# Design review: a minibinder for a Microgenomates four-helix bundle protein

The target is a four-helix bundle protein from the Microgenomates group.

Target sequence: MKTYDIHERIYKFTVRVIVLVNKLPKTPSNLVIITQILRSVTSMGANDQEADGTLTKKDFINKFGIVRKENKETNFWLRLIADTNSKEIEKEAIEILAEGKELVAIISSILNKTRKK

Starting binder sequence: MSKKEKLEKTLKKLEKLMKKANKAMQVLLEKYEEGDKKGYYKALAKVKKIADKMADRNLEKAAWEAIIYYPGTEAAERGKKILKILEAKDAQ

Predicted structure:
């Protein structure tokens, strides 16, 4: 059985985004993008950690709903990084974005299944 | 202080916060490589705190003031780029 430890995938995804951010030239436009993606991806990671520690279904759905929202915002900034930087940065951003899109689908499925129970 | 000097101070504050964020990100990556999850989440919280400060709405105001009061300057061009990025986010 494949591991479906969504928390480990989000943890690794967060690191991949941080590594990419470290590579960005500190141009004025990248500075704004870095500000936004750092806010969204760190919020995603923090809320994921909090969701993993919840005791009720209601609290889990609330926290993981925030994870989904911040995941989608992080994906938007990854696309913008890909569109506005060098080909090397673009390639890495697109690879991270692909994982980010998969994570949104998985998180959505988890939330839907949790609501049905 | 002139409006130009106030705008430059605001943008310099953003650059200073970015240097602090870079240091916190370095700690985060070190803790990740060490397998220290407790240290990792402590560093993540620090990066998040700095990032929240950098996402100050006053940056939008500063950008508009640079465009309005100092057209044709580097500050105005920087302001235009900032607003374009913020508008792209709102349009998603």
């Amino acid at each position: 059985m494949k591991t479906y430890d969504i928390h480990e995938r989000i943890y690794k995804f967060t690191v991949r985004v941080i590594v990419l951010v470290n590579k960005l030239p500190k141009t004025p436009s990248n500075l704004v993008i870095i500000t936004q993606i750092l806010r969204s991806v760190t919020s995603m990671g923090a809320n994921d950690q909090e969701a993993d520690g919840t005791l009720t279904k209601k609290d889990f759905i609330n926290k993981f709903g925030i994870v989904r929202k911040e995941n989608k915002e992080t994906n938007f900034w990854l696309r913008l990084i890909a569109d506005t930087n060098s080909k090397e940065i673009e390639k890495e951003a697109i690879e991270i974005l692909a994982e980010g899109k998969e994570l949104v689908a998985i998180i959505s499925s988890i939330l839907n299944k949790t609501r049905k129970k | 202080m002139s409006k130009k000097e106030k705008l430059e101070k605001t943008l310099k504050k953003l650059e200073k916060l970015m240097k602090k964020a870079n240091k916190a990100m370095q700690v985060l990556l070190e803790k990740y490589e060490e397998g220290d999850k407790k240290g990792y989440y402590k560093a993540l919280a620090k990066v998040k705190k700095i990032a929240d400060k950098m996402a100050d709405r006053n940056l939008e105001k500063a950008a508009w003031e640079a465009i309005i009061y100092y057209p044709g300057t580097e500050a105005a061009e920087r302001g235009k780029k900032i607003l374009k990025i913020l508008e792209a986010k709102d349009a998603q």

All structures and effects on binding described here are a model's predictions, not measurements.

Round 1. Leu29Tyr replaces a leucine in the binder's first helix that rests against target Ile18 and Val19. Carrying this mutation, the design is predicted to be a far weaker binder than its parent, the starting design. The model finds no reliable placement for the complex, so the tyrosine's contacts cannot be read. One inference is that this aliphatic patch suits leucine but cannot accommodate a large, rigid ring. The parent stays.

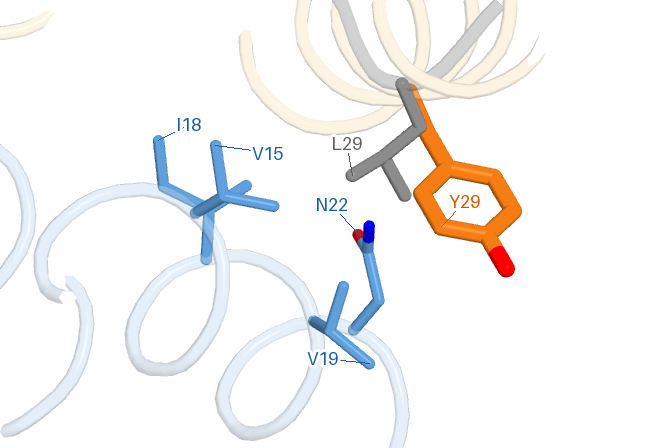
Leu29Tyr near target Val15, Ile18, Val19 and Asn22, with the old side chain in gray, the new one in orange and target residues in blue. These views use one predicted model apiece and draw its polar contacts as dashes; the text follows the consensus of the predictions, so the two can differ.

Round 2. Lys61Ile changes a second-helix residue that has no consistent contact with the target. Computationally, the mutant binds favorably compared with the parent. Ile61 makes no lasting contact either, but binder Asn58 gains a hydrogen bond to target Thr35, while binder Lys89 leaves target Phe76. The benefit is presumably indirect, perhaps through how the helix sits. This design becomes the parent.

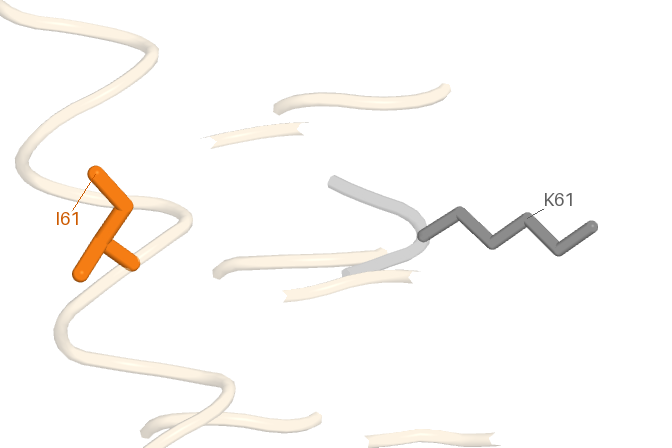
Lys61Ile, with the old binder laid onto the new pose and no target residue close enough to be drawn.

Round 3. Asn58Ile/Ala62Lys replaces the asparagine bonded to target Thr35 and an alanine with no regular target contact. The pair is likely an improvement in predicted binding. Ile58 gives up the hydrogen bond and lies against target Val32 and Thr35, while Lys62 stays off the interface. Covering these branched side chains with a nonpolar one plausibly outweighs the lost bond, although neither mutation is tried alone. Both are carried forward.

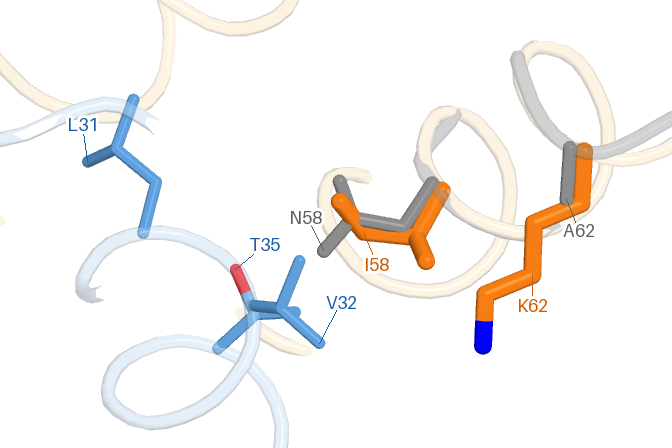
Asn58Ile/Ala62Lys with target Leu31, Val32 and Thr35.

Round 4. Asn22Asp/Tyr40Phe/Lys48His changes three binder sites: Asn22 grazes the target's own Asn22 and Lys26, Tyr40 lies on target Tyr11 and Val15, and Lys48 meets target Thr42 and Ser43. For this variant, we'd expect binding to be stronger than the parent's. Asp22 forms a salt bridge with target Lys26, and Phe40 keeps the tyrosine's partners. His48 sits against target Arg39 and Thr42, hydrogen bonding to the arginine's backbone and to the threonine. Binder Asp52 also gains a salt bridge to target Arg39, binder Ala55 meets the same arginine, and binder Tyr41 reaches target Tyr11. Better charge pairing and hydrogen bonding may explain the gain, but the credit cannot be divided. The triple mutant becomes the parent.

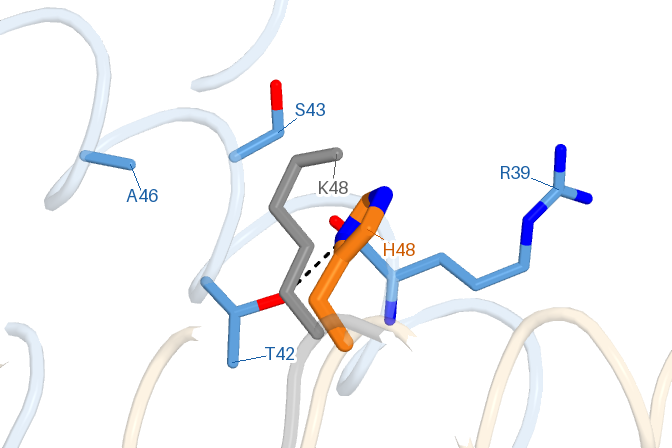
Lys48His with target Arg39, Thr42, Ser43 and Ala46.

Round 5. Lys37Gln/Tyr41Gln/Ala51Asp alters three second-helix residues. Lys37 pairs with target Glu8 and leans on Tyr11, Tyr41 covers target Tyr11 and Gln49, and Ala51 sits against target Leu38 and Arg39. Computed against the parent, the outcome is strongly negative for binding. Gln37 loses the salt bridge, and Gln41 keeps only target Gln49. Asp51 touches target Thr35 and Leu38 and bonds to the Arg39 backbone, while binder His48 and Asp52 lose their polar links to that arginine. Crowding a charge against leucine could be costly, as could the losses around Tyr11. The parent is kept.

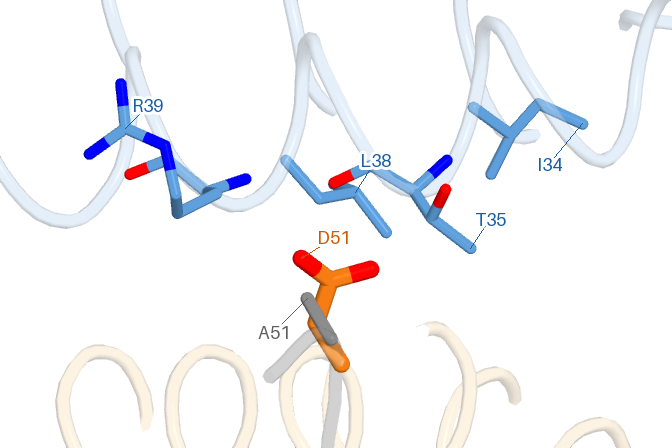
Ala51Asp with target Ile34, Thr35, Leu38 and Arg39.

Round 6. Phe40Trp enlarges the ring that lies on target Tyr11 and Val15. In the modelled complex, this variant binds about as favorably as the parent. Trp40 keeps both partners and adds target Thr14, but binder Tyr41 loses target Tyr11. The site seems to have room for a larger aromatic, with the gain and loss perhaps cancelling. Phe40 is retained.

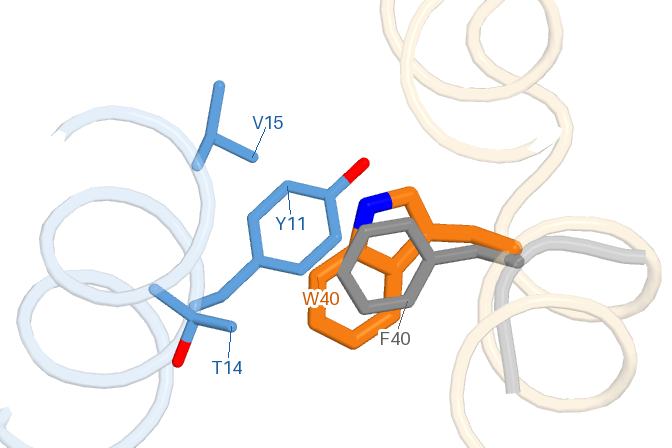
Phe40Trp with target Tyr11, Thr14 and Val15.

Round 7. Met18Val/Tyr32Trp/Tyr41Trp shortens the methionine touching target Lys26, Leu31 and Ile34. It also enlarges Tyr32, on target Tyr11 and Val15, and Tyr41, on target Tyr11 and Gln49. With these mutations, the design is predicted to be a weaker binder than the parent. Val18 no longer reaches target Ile34. Both tryptophans keep the old partners, and Trp41 adds target Gly45. The lost reach at position 18 is one candidate cause, but the bulkier rings may contribute too. None is carried forward.

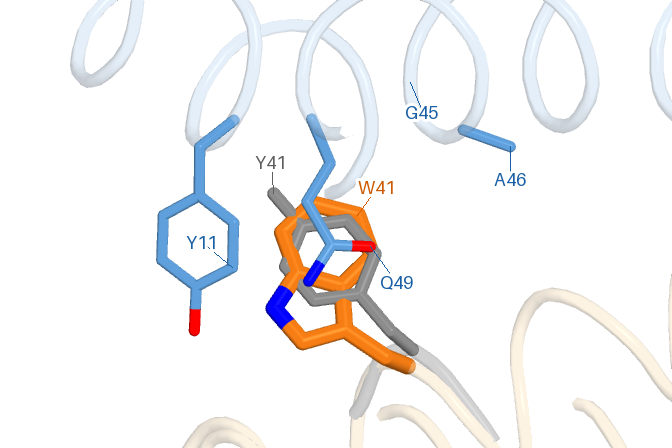
Tyr41Trp with target Tyr11, Gly45, Ala46 and Gln49.

Round 8. Tyr41Lys/Ala55Glu puts charges in place of the tyrosine on target Tyr11 and Gln49 and the alanine beside target Arg39. Computationally, the pair binds unfavorably compared with the parent. Lys41 only skims target Gln49. Glu55 hydrogen bonds to target Gln36 instead of pairing with Arg39, and binder Asp52 loses its salt bridge to that arginine. The new bond apparently does not repay the lost ring packing and charge pair. The parent stands.

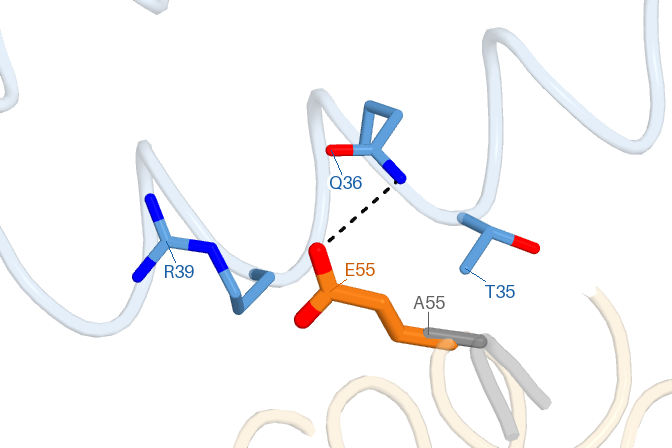
Ala55Glu with target Thr35, Gln36 and Arg39.

Round 9. Tyr32Leu swaps the first-helix ring on target Tyr11 and Val15 for a smaller, aliphatic side chain. It is likely a setback for predicted binding. Leu32 touches the same residues, yet contacts nearby fall away: binder Leu28 leaves target Ile18, binder Leu29 leaves target Val19, and binder Tyr41 leaves target Tyr11. The tyrosine may therefore help seat its neighbors as well as making contacts of its own. Tyr32 stays.

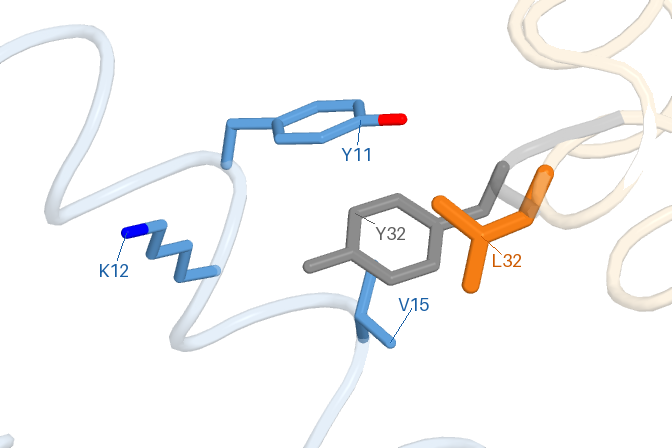
Tyr32Leu with target Tyr11, Lys12 and Val15.

Round 10. Ala51Leu adds bulk where the binder meets target Leu38 and Arg39. For this variant, we'd expect binding to be much weaker than the parent's. Leu51 has the same partners, but on the first helix Met18 loses target Lys26 and Ile34, and Met25 loses target Ile18. The leucine probably wedges the proteins apart. Together with the aspartate in round 5, this suggests that the site has little room for a larger residue, charged or not. Ala51 is kept.

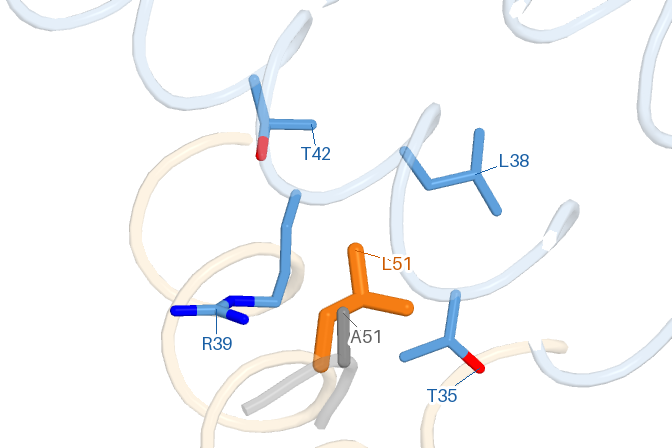
Ala51Leu with target Thr35, Leu38, Arg39 and Thr42.

Round 11. Met18Trp places a large ring where methionine touches target Lys26, Leu31 and Ile34. Compared with the parent, the computed outcome is negative for binding. Trp18 keeps these partners, and binder Leu14 settles onto target Leu31, so the contacts do not explain the decline. Methionine's length and flexibility may fit better than either a rigid ring or the short valine of round 7. The parent is unchanged.

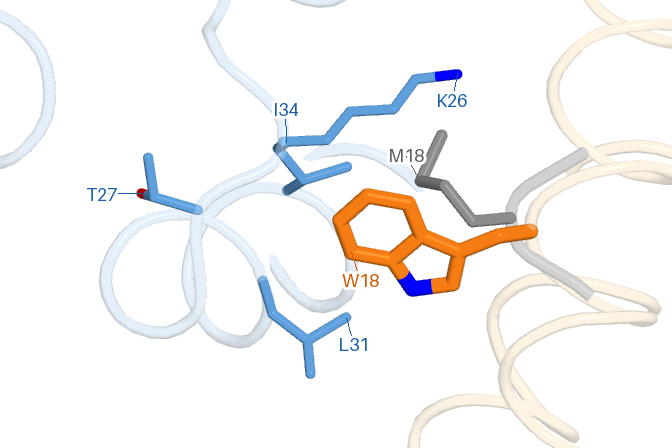
Met18Trp with target Lys26, Thr27, Leu31 and Ile34.

Round 12. Phe40Gln trades the ring on target Tyr11 and Val15 for a polar amide. In the modelled complex, the variant binds far less favorably than the parent. Gln40 touches and hydrogen bonds to target Tyr11 but leaves Val15. Binder Lys37 also loses target Tyr11, and binder Leu44 loses target Ala46. Since tryptophan is tolerated here, the site appears to need a broad aromatic surface that a hydrogen bond cannot replace. Phe40 remains.

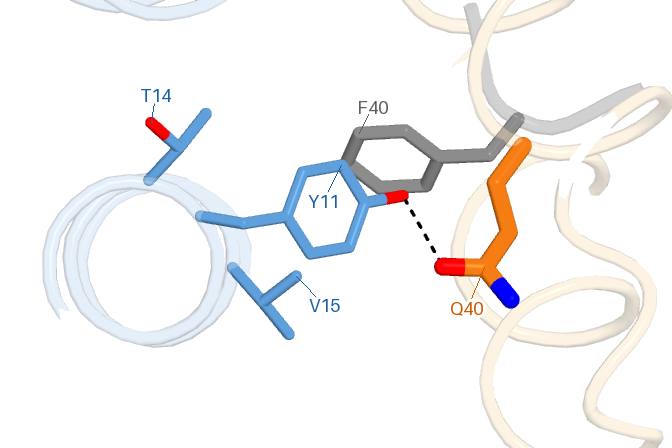
Phe40Gln with target Tyr11, Thr14 and Val15.

Round 13. Tyr41Thr/Leu44Asn/Ile58Tyr spans the second helix. Tyr41 covers target Tyr11 and Gln49, Leu44 lies over target Thr42, Gly45 and Ala46, and Ile58 meets target Val32 and Thr35. Carrying all three mutations, the design is predicted to be a weaker binder than the parent. Thr41 hydrogen bonds to target Gln49 but loses Tyr11, and Asn44 bonds to the target Thr42 backbone but loses Gly45 and Ala46. Tyr58 adds target Leu31, while the salt bridge from binder Asp52 to target Arg39 disappears. Exchanging nonpolar coverage for hydrogen bonds may again be a poor trade, though no mutation is isolated. The parent stays.

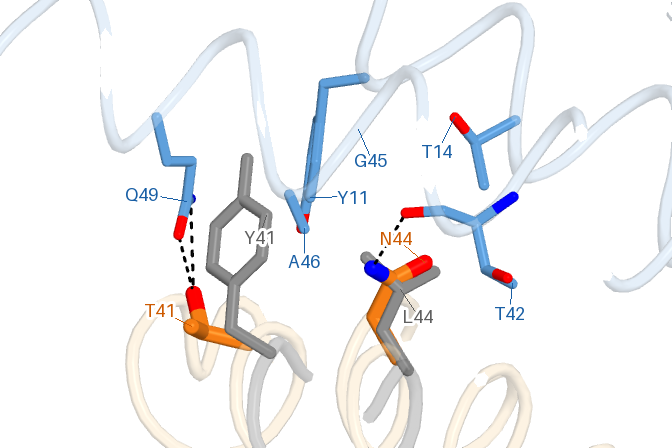
Leu44Asn/Tyr41Thr with target Tyr11, Thr42, Gly45, Ala46 and Gln49.

Round 14. Met25Glu/Phe40Tyr replaces the methionine among target Ile18, Val21 and Leu38 and restores the original hydroxyl to the ring on target Tyr11 and Val15. Computationally, this design binds unfavorably relative to the parent. Glu25 loses target Val21, while Tyr40 keeps the ring's partners. Binder Met18, Leu29 and Tyr41 lose target Ile34, Ile18 and Tyr11, respectively. A carboxylate in a hydrophobic patch is the likelier culprit, but the hydroxyl cannot be ruled out. Neither mutation is kept.

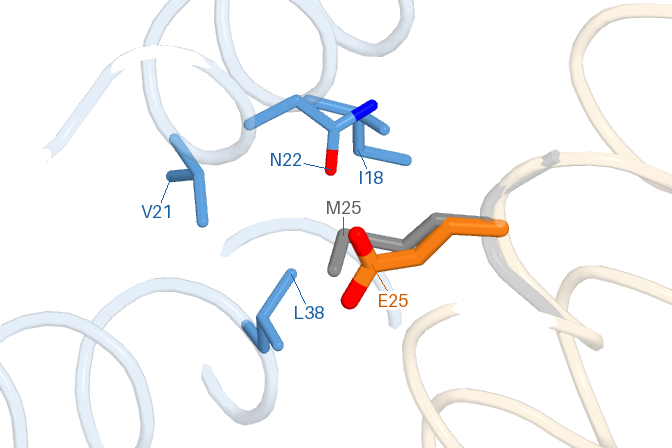
Met25Glu with target Ile18, Val21, Asn22 and Leu38.

Round 15. Leu28Phe/Phe40Ile/His48Ser changes the leucine on target Ile18, the ring on target Tyr11 and Val15, and the histidine bonded to target Arg39 and Thr42. The combination is likely a major setback for predicted binding. Phe28 adds target Val15, Ile40 loses it, and Ser48 retains only a hydrogen bond to target Thr42. Binder Lys37 and Tyr41 both leave target Tyr11, and binder Leu29 leaves target Val19. The result fits a need for an aromatic at position 40, although the other mutations may share the cost. The parent stands.

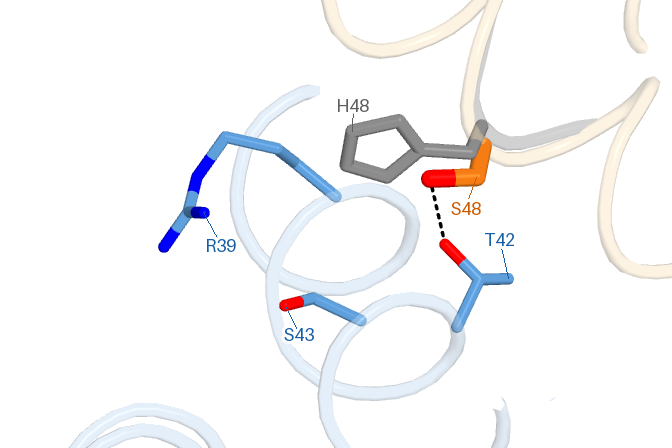
His48Ser with target Arg39, Thr42 and Ser43.

Round 16. Leu28Val/Tyr32Leu shrinks the leucine on target Ile18 and the tyrosine on target Tyr11 and Val15. We'd expect this variant's binding to be weaker than the parent's. Val28 hardly reaches target Ile18, and Leu32 keeps the tyrosine's partners. Binder Leu29 again loses target Val19, and binder Leu44 exchanges target Ala46 for Thr14. Tyr32Leu is unfavorable alone in round 9, so the valine does not rescue it, and its own effect is uncertain. The parent is kept.

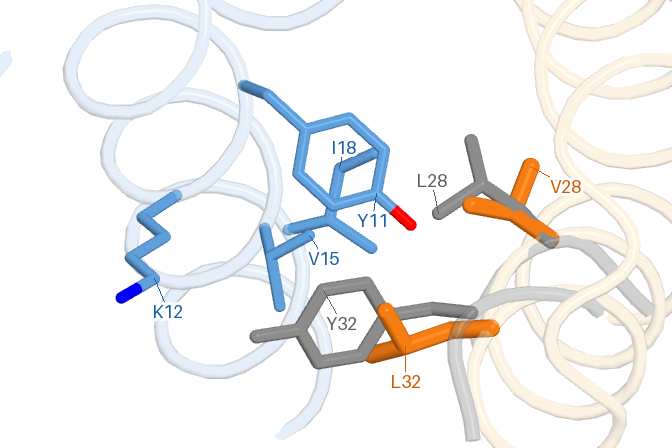
Tyr32Leu/Leu28Val with target Tyr11, Lys12, Val15 and Ile18.

Round 17. Asp52Glu lengthens the acid that forms a salt bridge with target Arg39. Computed against the parent, the outcome is flat for binding. Glu52 only brushes the arginine, and binder Ala55 loses it too. The salt bridge thus seems to contribute little, which cautions against blaming its loss for rounds 5, 8 and 13. Asp52 stays.

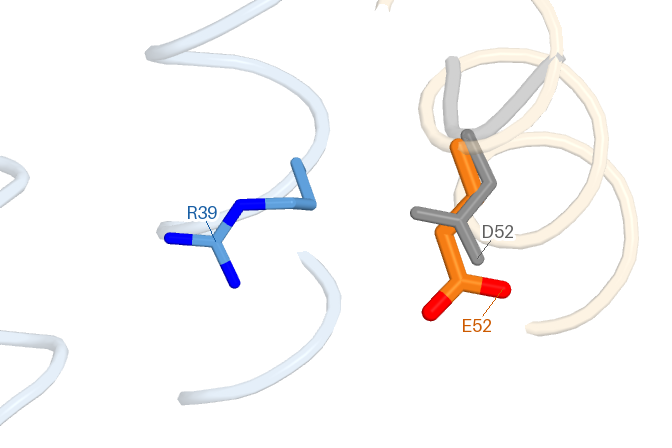
Asp52Glu with target Arg39.

Round 18. Leu14Tyr enlarges a first-helix residue that has only a glancing contact with target Leu31. In the modelled complex, the variant binds about as favorably as the parent. Tyr14 lies against target Leu31 and hydrogen bonds to its backbone and to target Thr35. These contacts bring no clear gain, perhaps because bonds at the edge of an interface compete with water. The mutation is not carried forward.

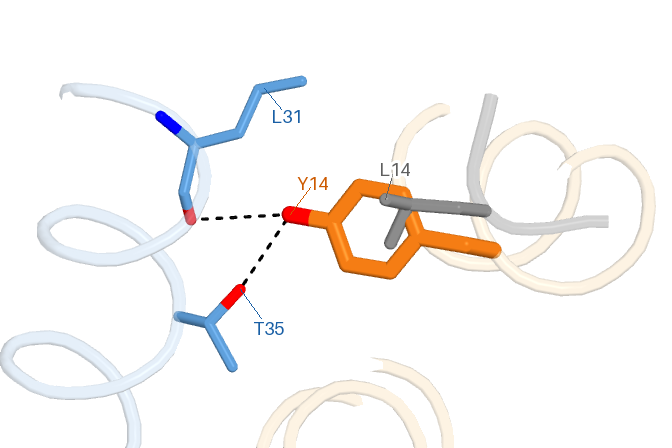
Leu14Tyr with target Leu31 and Thr35.

The best design is the one from round 4, which carries Asn22Asp/Tyr40Phe/Lys48His/Asn58Ile/Lys61Ile/Ala62Lys. It is predicted to bind far better than the starting design, and its interface is modelled with confidence. The first two helices make the contacts, and those initially made by the third helix are gone.

Final binder sequence: MSKKEKLEKTLKKLEKLMKKADKAMQVLLEKYEEGDKKGFYKALAKVHKIADKMADRILEIKAWEAIIYYPGTEAAERGKKILKILEAKDAQ

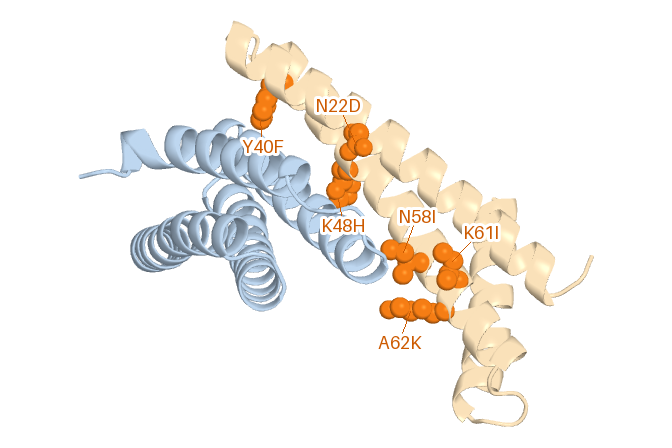
The whole final complex, with the target in pale blue, the binder in pale orange and the side chains that differ from the start as orange spheres.

Against this target, the predictions favor close nonpolar packing along two binder helices. Target Tyr11 and Val15 are best met by tyrosine at binder position 32 and an aromatic at 40, where phenylalanine and tryptophan do about equally well. The hydrophobic stretch of target Ile18, Val19, Val21, Leu31, Ile34 and Leu38 suits Met18, Met25, Leu28 and Leu29 of the binder. Binder position 51, facing target Leu38 and Arg39, should stay as small as alanine.

Other preferences rest on combined mutations and are less certain. On the binder these are Tyr41 by target Tyr11 and Gln49, Leu44 over target Thr42 to Ala46, His48 bonded to target Arg39 and Thr42, and Ile58 on target Val32 and Thr35. The same applies to the charge pairs of binder Asp22 with target Lys26 and binder Lys37 with target Glu8. Binder Ile61 is favored despite having no direct contact, and positions 14 and 52 tolerate the substitutions tried.

The predictions argue against a large ring at binder position 18 or 29, extra bulk at 51, loss of the ring at 32 or 40, and probably a charge at 25. They also give little reason to surrender nonpolar packing simply to gain a hydrogen bond.